A phenylalanine sat in a loop of the target, a glyoxalase from an unclassified member of the Paracoccaceae, just after a proline and another phenylalanine. This loop, together with nearby strands and loops, formed the site considered here for an 87-residue minibinder. All structures and binding outcomes were computed predictions, and none was measured experimentally.

Target sequence: MRLDHIQLAIPQDSEDTCREFWVHCLQFKEIEKPENLKLRGGAWFHKEAVEIHLGVETPFFAAKKAHPGIAVKDIHALAGHLEQQGFSVIWDTALPDRDRFFTTDPVGNRIEFLGDT

Starting binder sequence: GGEASGDEAFEEILRRNSEKNLRAQLAEARRYAAMLKNASPEEKEEARETFRLMLKKGKELVEISEDPVAAEELLREMRAVAEEALR

The predicted pose of the binder on its target:
Amino acid sequence: MRLDHIQLAIPQDSEDTCREFWVHCLQFKEIEKPENLKLRGGAWFHKEAVEIHLGVETPFFAAKKAHPGIAVKDIHALAGHLEQQGFSVIWDTALPDRDRFFTTDPVGNRIEFLGDT
Amino acid sequence: GGEASGDEAFEEILRRNSEKNLRAQLAEARRYAAMLKNASPEEKEEARETFRLMLKKGKELVEISEDPVAAEELLREMRAVAEEALR
């Protein structure tokens, strides 16, 4: 088995705001959705082995615990870039021998980034 | 351990962003209310639970806010939006 994608919920009409994070800040590439799914709204993004699907949910509520964890090669450069772009970055030292920080996407979804070994 | 520490980090982010998140919840409530403009009585009855959940989330954000006066005002606006939509 391998992970194919992670889906996150977003509010209606928030796709462009989310693109600021996933595409412009994180350099994901947007994938074209199948034609039969385009009317549902949302957006699909891909970078390396990571595929993220945004699905519109009304009402929208960000999950308190459920979140993706994404390994990155240069976690400190990413954290600095996210802060410069106005996103919150909170470092966590609970993992021995591995750096990680938490952030939210523009709509408040919990995201975890971890240093690659 | 690591789970509890991650929750603390996320809660701190929520606290830092509480006003922004309340404004986003108000915008969500307004968008949902607009969808109900010509709703049937049955659709409005179903919407009562949805607004109740939105207001519950708004109240949780008020409880962690660093500016409770501003936060309560945003929550009051959300209640007014819900009341008007369900009238």
């Amino acid at each position: 088995m391998r992970l194919d994608h992670i889906q996150l919920a977003i509010p209606q009409d928030s796709e462009d705001t989310c693109r600021e994070f996933w595409v412009h800040c994180l350099q994901f590439k947007e994938i074209e959705k199948p034609e039969n799914l385009k009317l549902r709204g949302g957006a699909w993004f891909h970078k390396e082995a990571v595929e993220i699907h945004l699905g519109v949910e009304t009402p929208f509520f960000a999950a308190k615990k459920a979140h993706p964890g994404i390994a990155v090669k240069d976690i400190h450069a990413l954290a600095g870039h996210l802060e410069q772009q106005g996103f919150s970055v909170i470092w966590d030292t609970a993992l021995p021998d591995r750096d990680r920080f938490f952030t939210t996407d523009p709509v408040g979804n919990r995201i975890e980034f971890l240093g690659d070994t | 351990g690591g789970e509890a520490s991650g929750d603390e980090a996320f809660e701190e982010i929520l606290r830092r962003n509480s006003e922004k998140n309340l404004r986003a919840q108000l915008a969500e409530a307004r968008r949902y209310a607009a969808m109900l403009k010509n709703a049937s009585p049955e659709e409005k009855e179903e919407a009562r639970e949805t607004f109740r959940l939105m207001l519950k989330k708004g109240k949780e954000l008020v409880e962690i806010s660093e500016d409770p006066v501003a936060a309560e005002e945003l929550l009051r606006e959300m209640r007014a939006v819900a009341e008007e939509a369900l009238r």

Each mutant was made from, and compared with, the best design up to that point, called the template.

## Mutant 1: E3Y

E3Y improved predicted binding. The starting binder could not be placed reliably on the target. In the mutant, Y3, in the binder's N-terminal loop, lay against target I90 and D92, and its main chain hydrogen-bonded to the main chain of W91 and T93 and to the T93 side chain. An aromatic ring probably suited this hydrophobic and acidic spot better than a carboxylate. The mutant became the template.

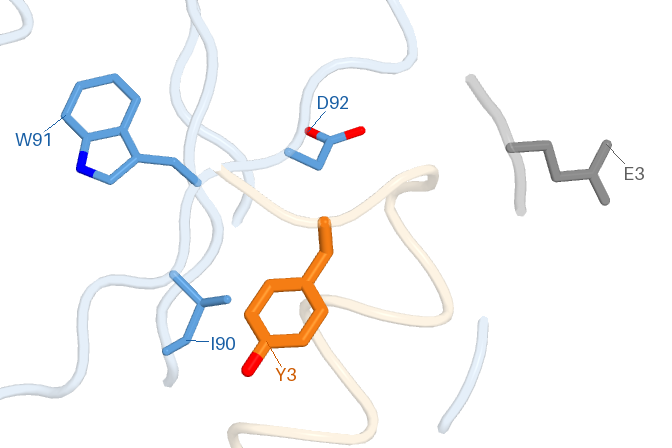
E3Y near target I90, W91 and D92, with the old binder overlaid on the new pose, the old side chain gray, the new one orange and target residues blue. The close-ups each come from a single predicted structure, whose polar contacts are dashed; some don't hold up in repeat predictions, and the text doesn't count them.

## Mutant 2: L53R and M54F

Following L53R and M54F, the complex was predicted to be far more stable. Both helix 2 positions kept their partners, 53 touching target F61 and 54 touching P59 and F61, while binder Q25 gained a hydrogen bond to the target's F60 backbone. A phenylalanine ring may have fitted the proline and aromatic surface more closely than methionine, but the swaps' contributions could not be separated. Both were carried forward.

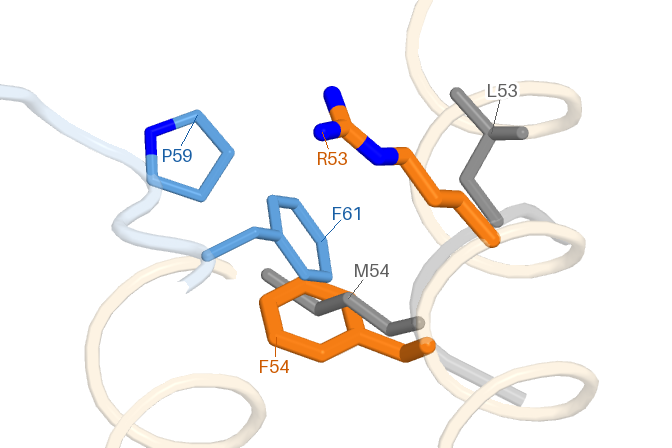
L53R and M54F beside target P59 and F61.

## Mutant 3: R53D

With R53D, the binder was expected to engage the target less readily. Aspartate still touched target F61, but the bond from binder Q25 to the F60 backbone disappeared. Arginine can lay a long chain and a positive charge against an aromatic ring, which a short carboxylate probably could not replace. R53 was retained.

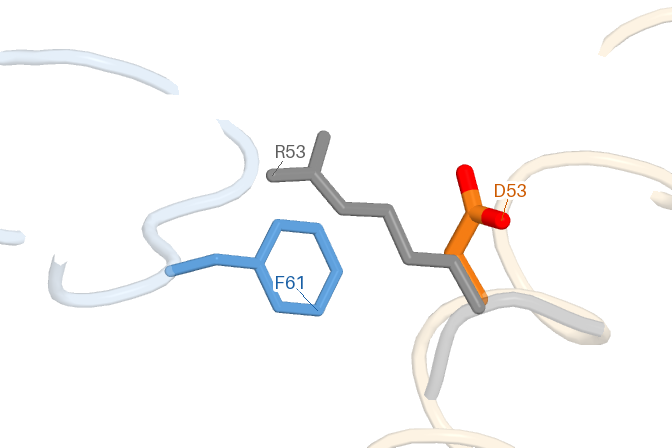
R53D beside target F61.

## Mutant 4: K20I and R53F

Against the template, K20I with R53F was predicted to be far worse. In helix 1, K20 had grazed target P106, whereas I20 found no lasting partner. F53 remained against target F61, and binder K57 came near the similarly charged target K64. That repulsion may have contributed, although neither swap could be blamed individually. Both were discarded.

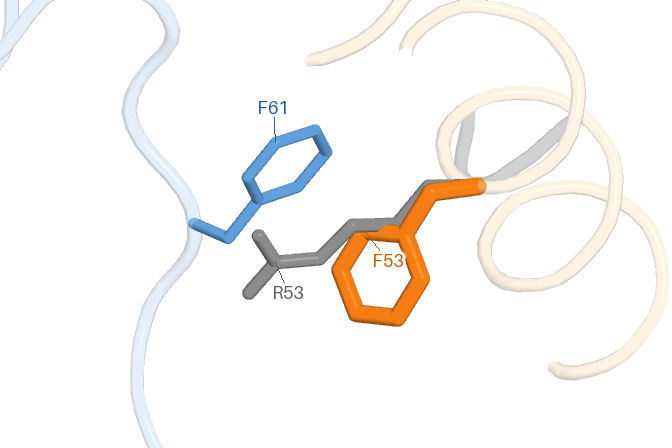
R53F beside target F61.

## Mutant 5: R16Y

In the model, R16Y seemed to bind much less strongly than the template. This helix 1 position exchanged a light touch on target I90 for one on S88, and binder Q25 lost its bond to the target's F60 backbone. Such small changes did not explain so large a loss, and R16 was kept.

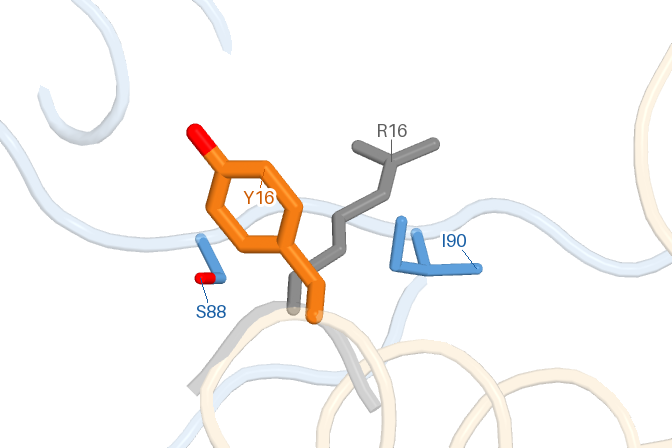
R16Y near target S88 and I90.

## Mutant 6: G6K and E12L

G6K and E12L made the binder far less sticky in the prediction. At the start of helix 1, the G6 backbone had hydrogen-bonded to target D92 and R110. K6 kept only the D92 bond, pressed on F102 and brought its positive charge near R100. L12 touched target I90 as E12 had, while binder D7 stopped packing against target K65. Crowding and repulsion at position 6 were plausible causes, though E12L may have contributed. Neither swap was kept.

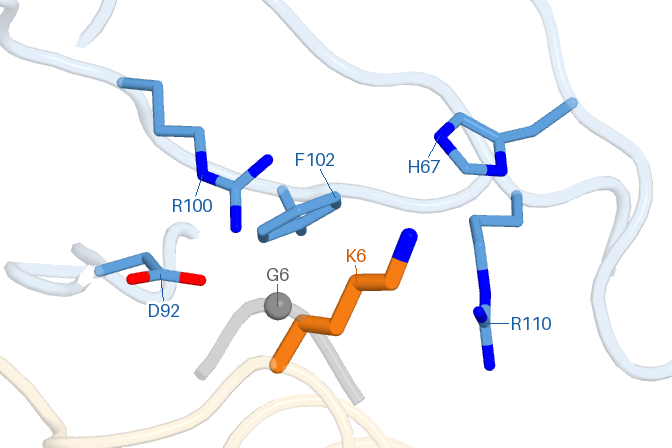
G6K among target H67, D92, R100, F102 and R110.

## Mutant 7: D7L

D7L greatly weakened predicted binding. D7, in helix 1, had rested against target K65 and formed salt bridges with K65 and R110. With leucine, which is similar in shape but uncharged, the model no longer settled on a reliable arrangement. The carboxylate therefore appeared to anchor the binder at this basic patch, and it was retained.

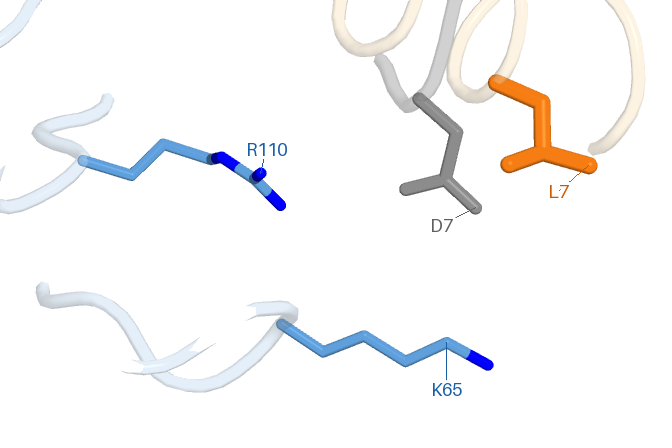
D7L near target K65 and R110.

## Mutant 8: N21F

After N21F, the modelled complex was more stable. N21, in helix 1, had made no persistent contact, whereas F21 reached target T104 and G108. Glycine leaves a strand's backbone exposed, and the ring probably gained by covering this flat surface. The mutant became the template.

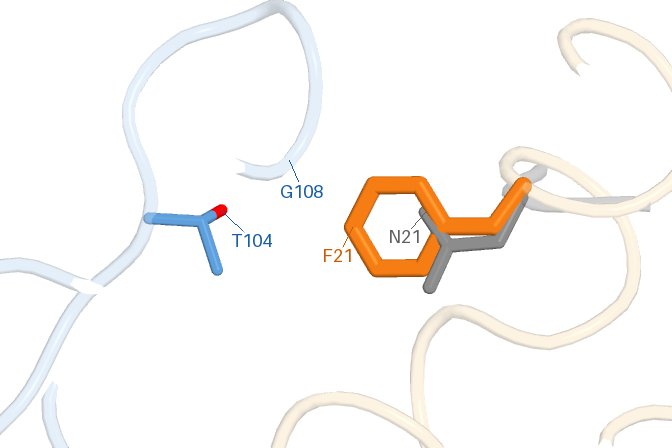
N21F beside target T104 and G108.

## Mutant 9: G2Q

Carrying G2Q, the binder was predicted to bind about as before. G2, in the N-terminal loop, had brushed target W91, D92 and T93, while Q2 brushed only W91. The backbone bond from binder G6 to target R110 also lapsed, suggesting that this bond alone was not decisive. The template was unchanged.

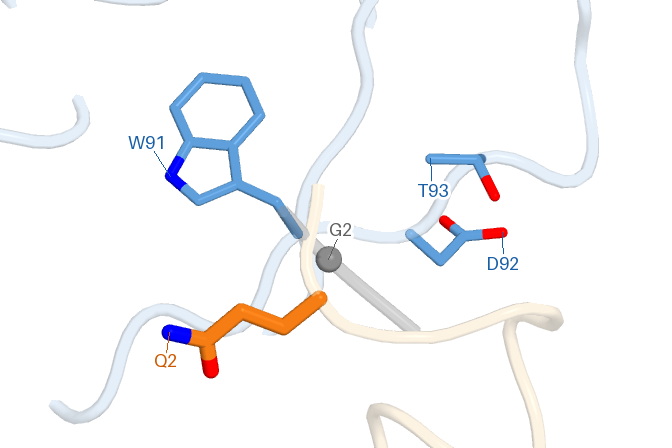
G2Q near target W91, D92 and T93.

## Mutant 10: G6V and I13S

G6V with I13S was computed to be far worse than the template. V6 packed against target D92 and F102 but lost glycine's backbone bonds. In the same helix, S13 gave up the contacts of I13 with target S88, I90, F102 and T103.

The binder shifted, and its Y3 lost both the I90 contact and the backbone pairing with W91 and T93. New contacts, from binder F10 to target I90 and F102 and from binder R31 to the target's Q12 backbone, did not compensate. Added bulk at 6, lost bulk at 13, or both could have unseated the helix. Neither swap was kept.

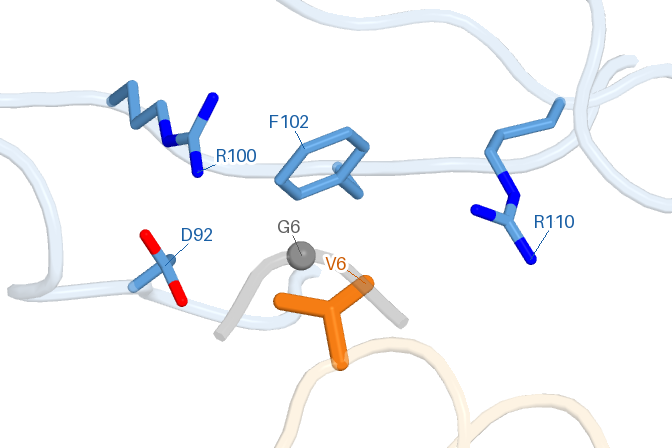
G6V among target D92, R100, F102 and R110.

## Mutant 11: Y32F

The Y32F mutant appeared, in the model, to bind about as strongly as the template. Either ring at this helix 1 position lay against target P59, so the hydroxyl probably added little. Y32 stayed.

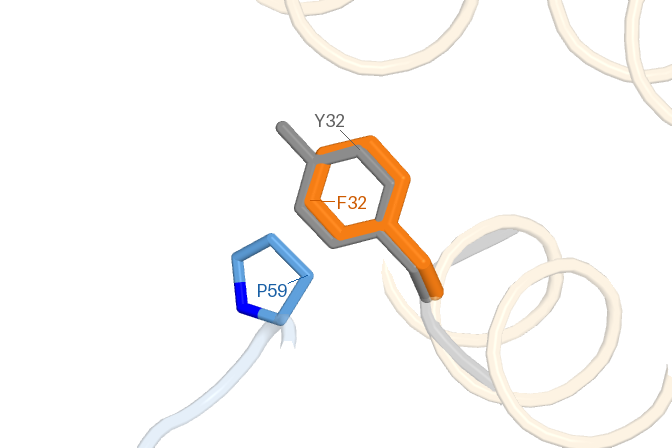
Y32F beside target P59.

## Mutant 12: A4E

A4E left the binder's predicted grip essentially unchanged. A4, in the N-terminal loop, had skimmed target T93 and A94, and E4 added only a glancing contact with D92. The position seemed peripheral enough to tolerate an acid, and the swap was not adopted.

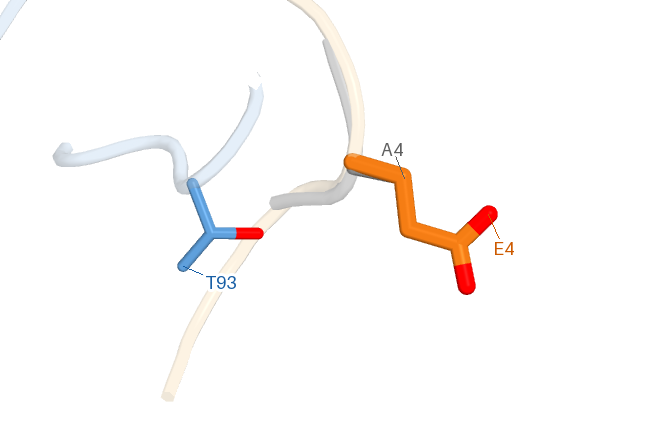
A4E near target T93.

## Mutant 13: D7S and K57Y

D7S and K57Y sharply reduced predicted binding. S7 lost the salt bridges to target K65 and R110 and only grazed R110. In helix 2, K57 had packed against target F61 and hydrogen-bonded to the A62 backbone, but Y57 merely brushed both. Binder Y3 also lost its I90 contact and backbone pairing. As with D7L, removal of the charge was a likely cause, although K57Y may have added to it. Both swaps were dropped.

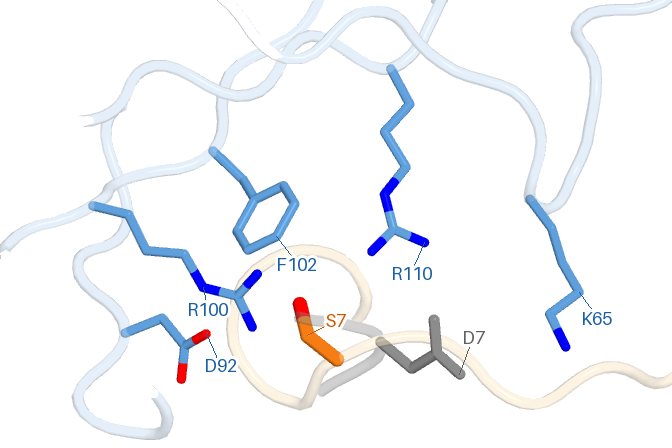
D7S among target K65, D92, R100, F102 and R110.

## Mutant 14: I13E

Following I13E, the computed complex was far less stable. Glutamate abandoned the isoleucine's contacts with target S88, I90, F102 and T103 and touched T104 instead, and binder Y3 again lost its I90 contact and backbone pairing. This largely hydrophobic patch probably disfavored polar side chains, consistent with the earlier mutant containing I13S. I13 was retained.

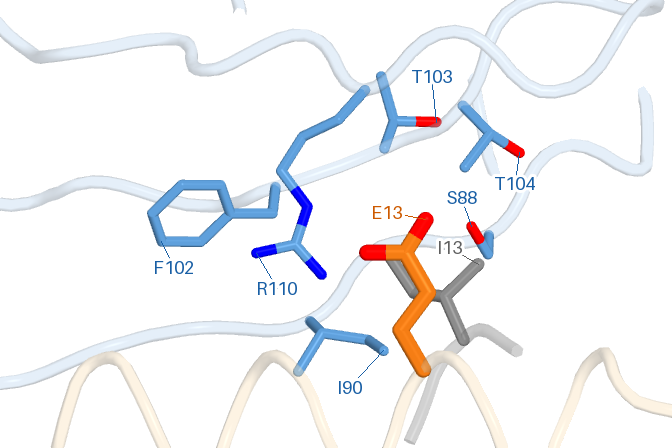
I13E among target S88, I90, F102, T103, T104 and R110.

## Mutant 15: R16K and K57R

With R16K and K57R, the binder was expected to engage the target about as readily as before. R16 rested on target I90 in this template, and K16 touched it more lightly. R57 preserved the F61 contact and A62 backbone bond and also packed against target K64, at the price of bringing positive charges together. These conservative changes were either minor or offsetting, and neither was adopted.

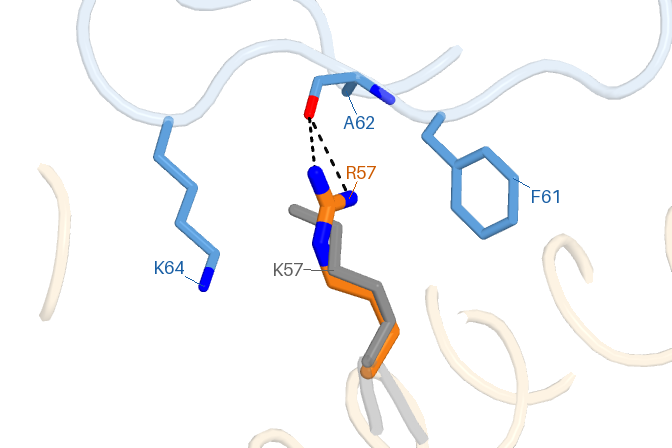
K57R beside target F61, A62 and K64.

## Mutant 16: E12F

Relative to the template, E12F was predicted to be worse. Both side chains at this helix 1 position lay against target I90, so the ring found no new partner, and binder K57 lost contact with target F61. The contacts offered no clear local explanation. E12 stayed.

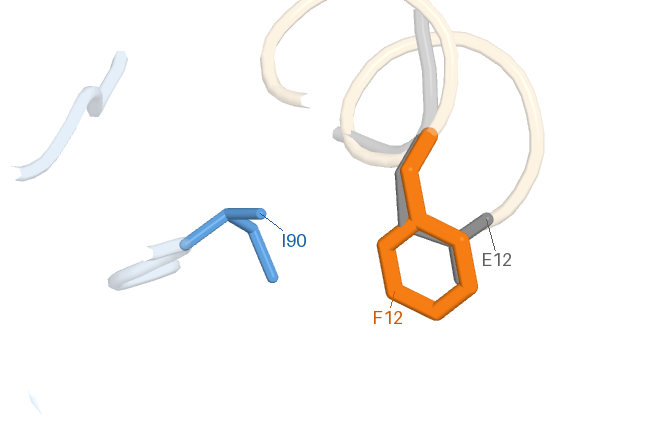
E12F beside target I90.

## Mutant 17: F10H and K57E

The mutant with F10H and K57E seemed to bind more strongly than the template in the prediction. In helix 1, F10 had touched target T104 and R110, while H10 touched only R110. E57 lost the bond to the target's A62 backbone but packed against F61 and K64. Binder K56 came near the like charge of K64, and binder D7 kept its salt bridges but no longer packed against target K65.

An acid beside K64 plausibly improved the charge balance, though E57 formed no salt bridge and the gain could not be assigned to either swap. Both entered the template.

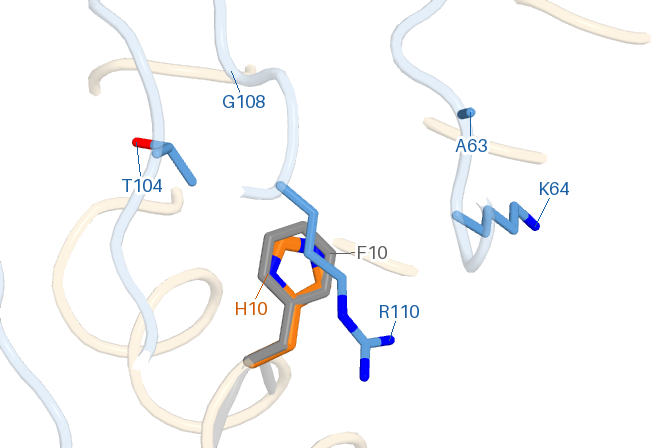
F10H with target A63, K64, T104, G108 and R110.

## Mutant 18: F54L

F54L made the modelled binder much less sticky toward the target. Leucine still touched target F61 but no longer reached P59. Binder R31 lost its salt bridge to target D13, and binder G6 its backbone bond to target R110. Leucine was probably too small to span the loop surface, and F54 was kept.

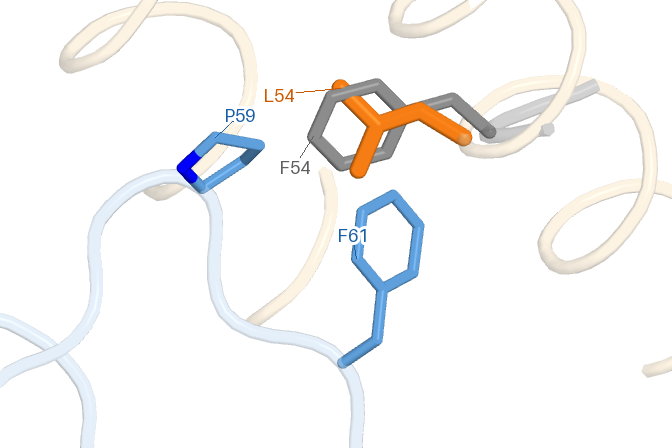
F54L beside target P59 and F61.

## Mutant 19: F54V

F54V greatly weakened predicted binding. Valine likewise touched only target F61, and the salt bridge between binder R31 and target D13 was lost. Hydrophobicity alone thus seemed insufficient without the reach to P59. The template was unchanged.

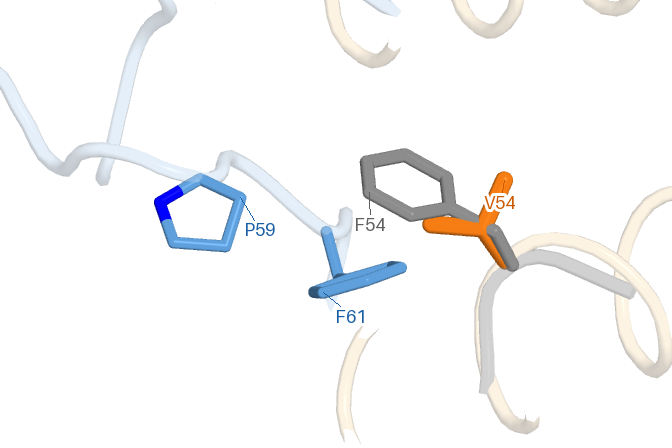
F54V beside target P59 and F61.

## The resulting design

The best design was mutant 17, which carried E3Y, F10H, N21F, L53R, M54F and K57E. It had a confidently modelled interface and was predicted to bind far better than the starting binder.

Final binder sequence: GGYASGDEAHEEILRRNSEKFLRAQLAEARRYAAMLKNASPEEKEEARETFRRFLKEGKELVEISEDPVAAEELLREMRAVAEEALR

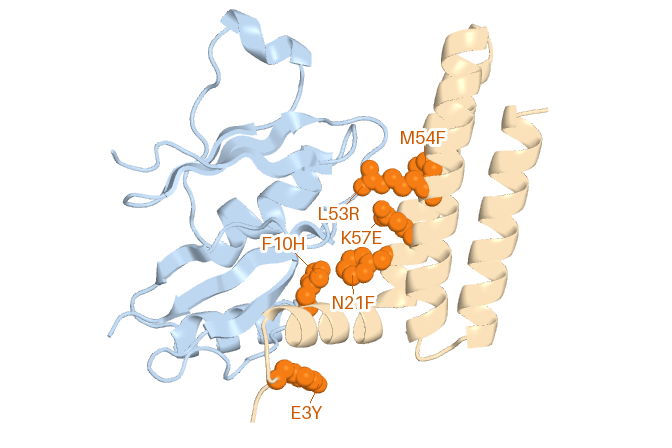
The final complex, with the target pale blue, the binder pale orange and side chains that differ from the start shown as orange spheres.

## What the predictions favored

Around the target's strands, the predictions favored tyrosine at binder position 3, against I90 and with its backbone paired to W91 and T93. They also favored an acid at 7 for K65 and R110, a hydrophobic residue at 13 for I90 and F102, and an aromatic ring at 21 over T104 and G108. Glycine appeared the safest choice at 6, although its replacements were tested only alongside other swaps.

At the target's P59–F61 loop, they favored phenylalanine at binder position 54, spanning P59 and F61, with arginine at 53 and either tyrosine or phenylalanine at 32. Glutamate at 57, near target K64, and histidine at 10 were supported only as a pair.

The changes to avoid, according to the predictions, were removing the charge at 7, making 13 polar, shrinking 54 to leucine or valine, and placing aspartate at 53. Aromatic rings were not a general remedy, since they lowered predicted binding at 12 and 16, where they gained no additional packing.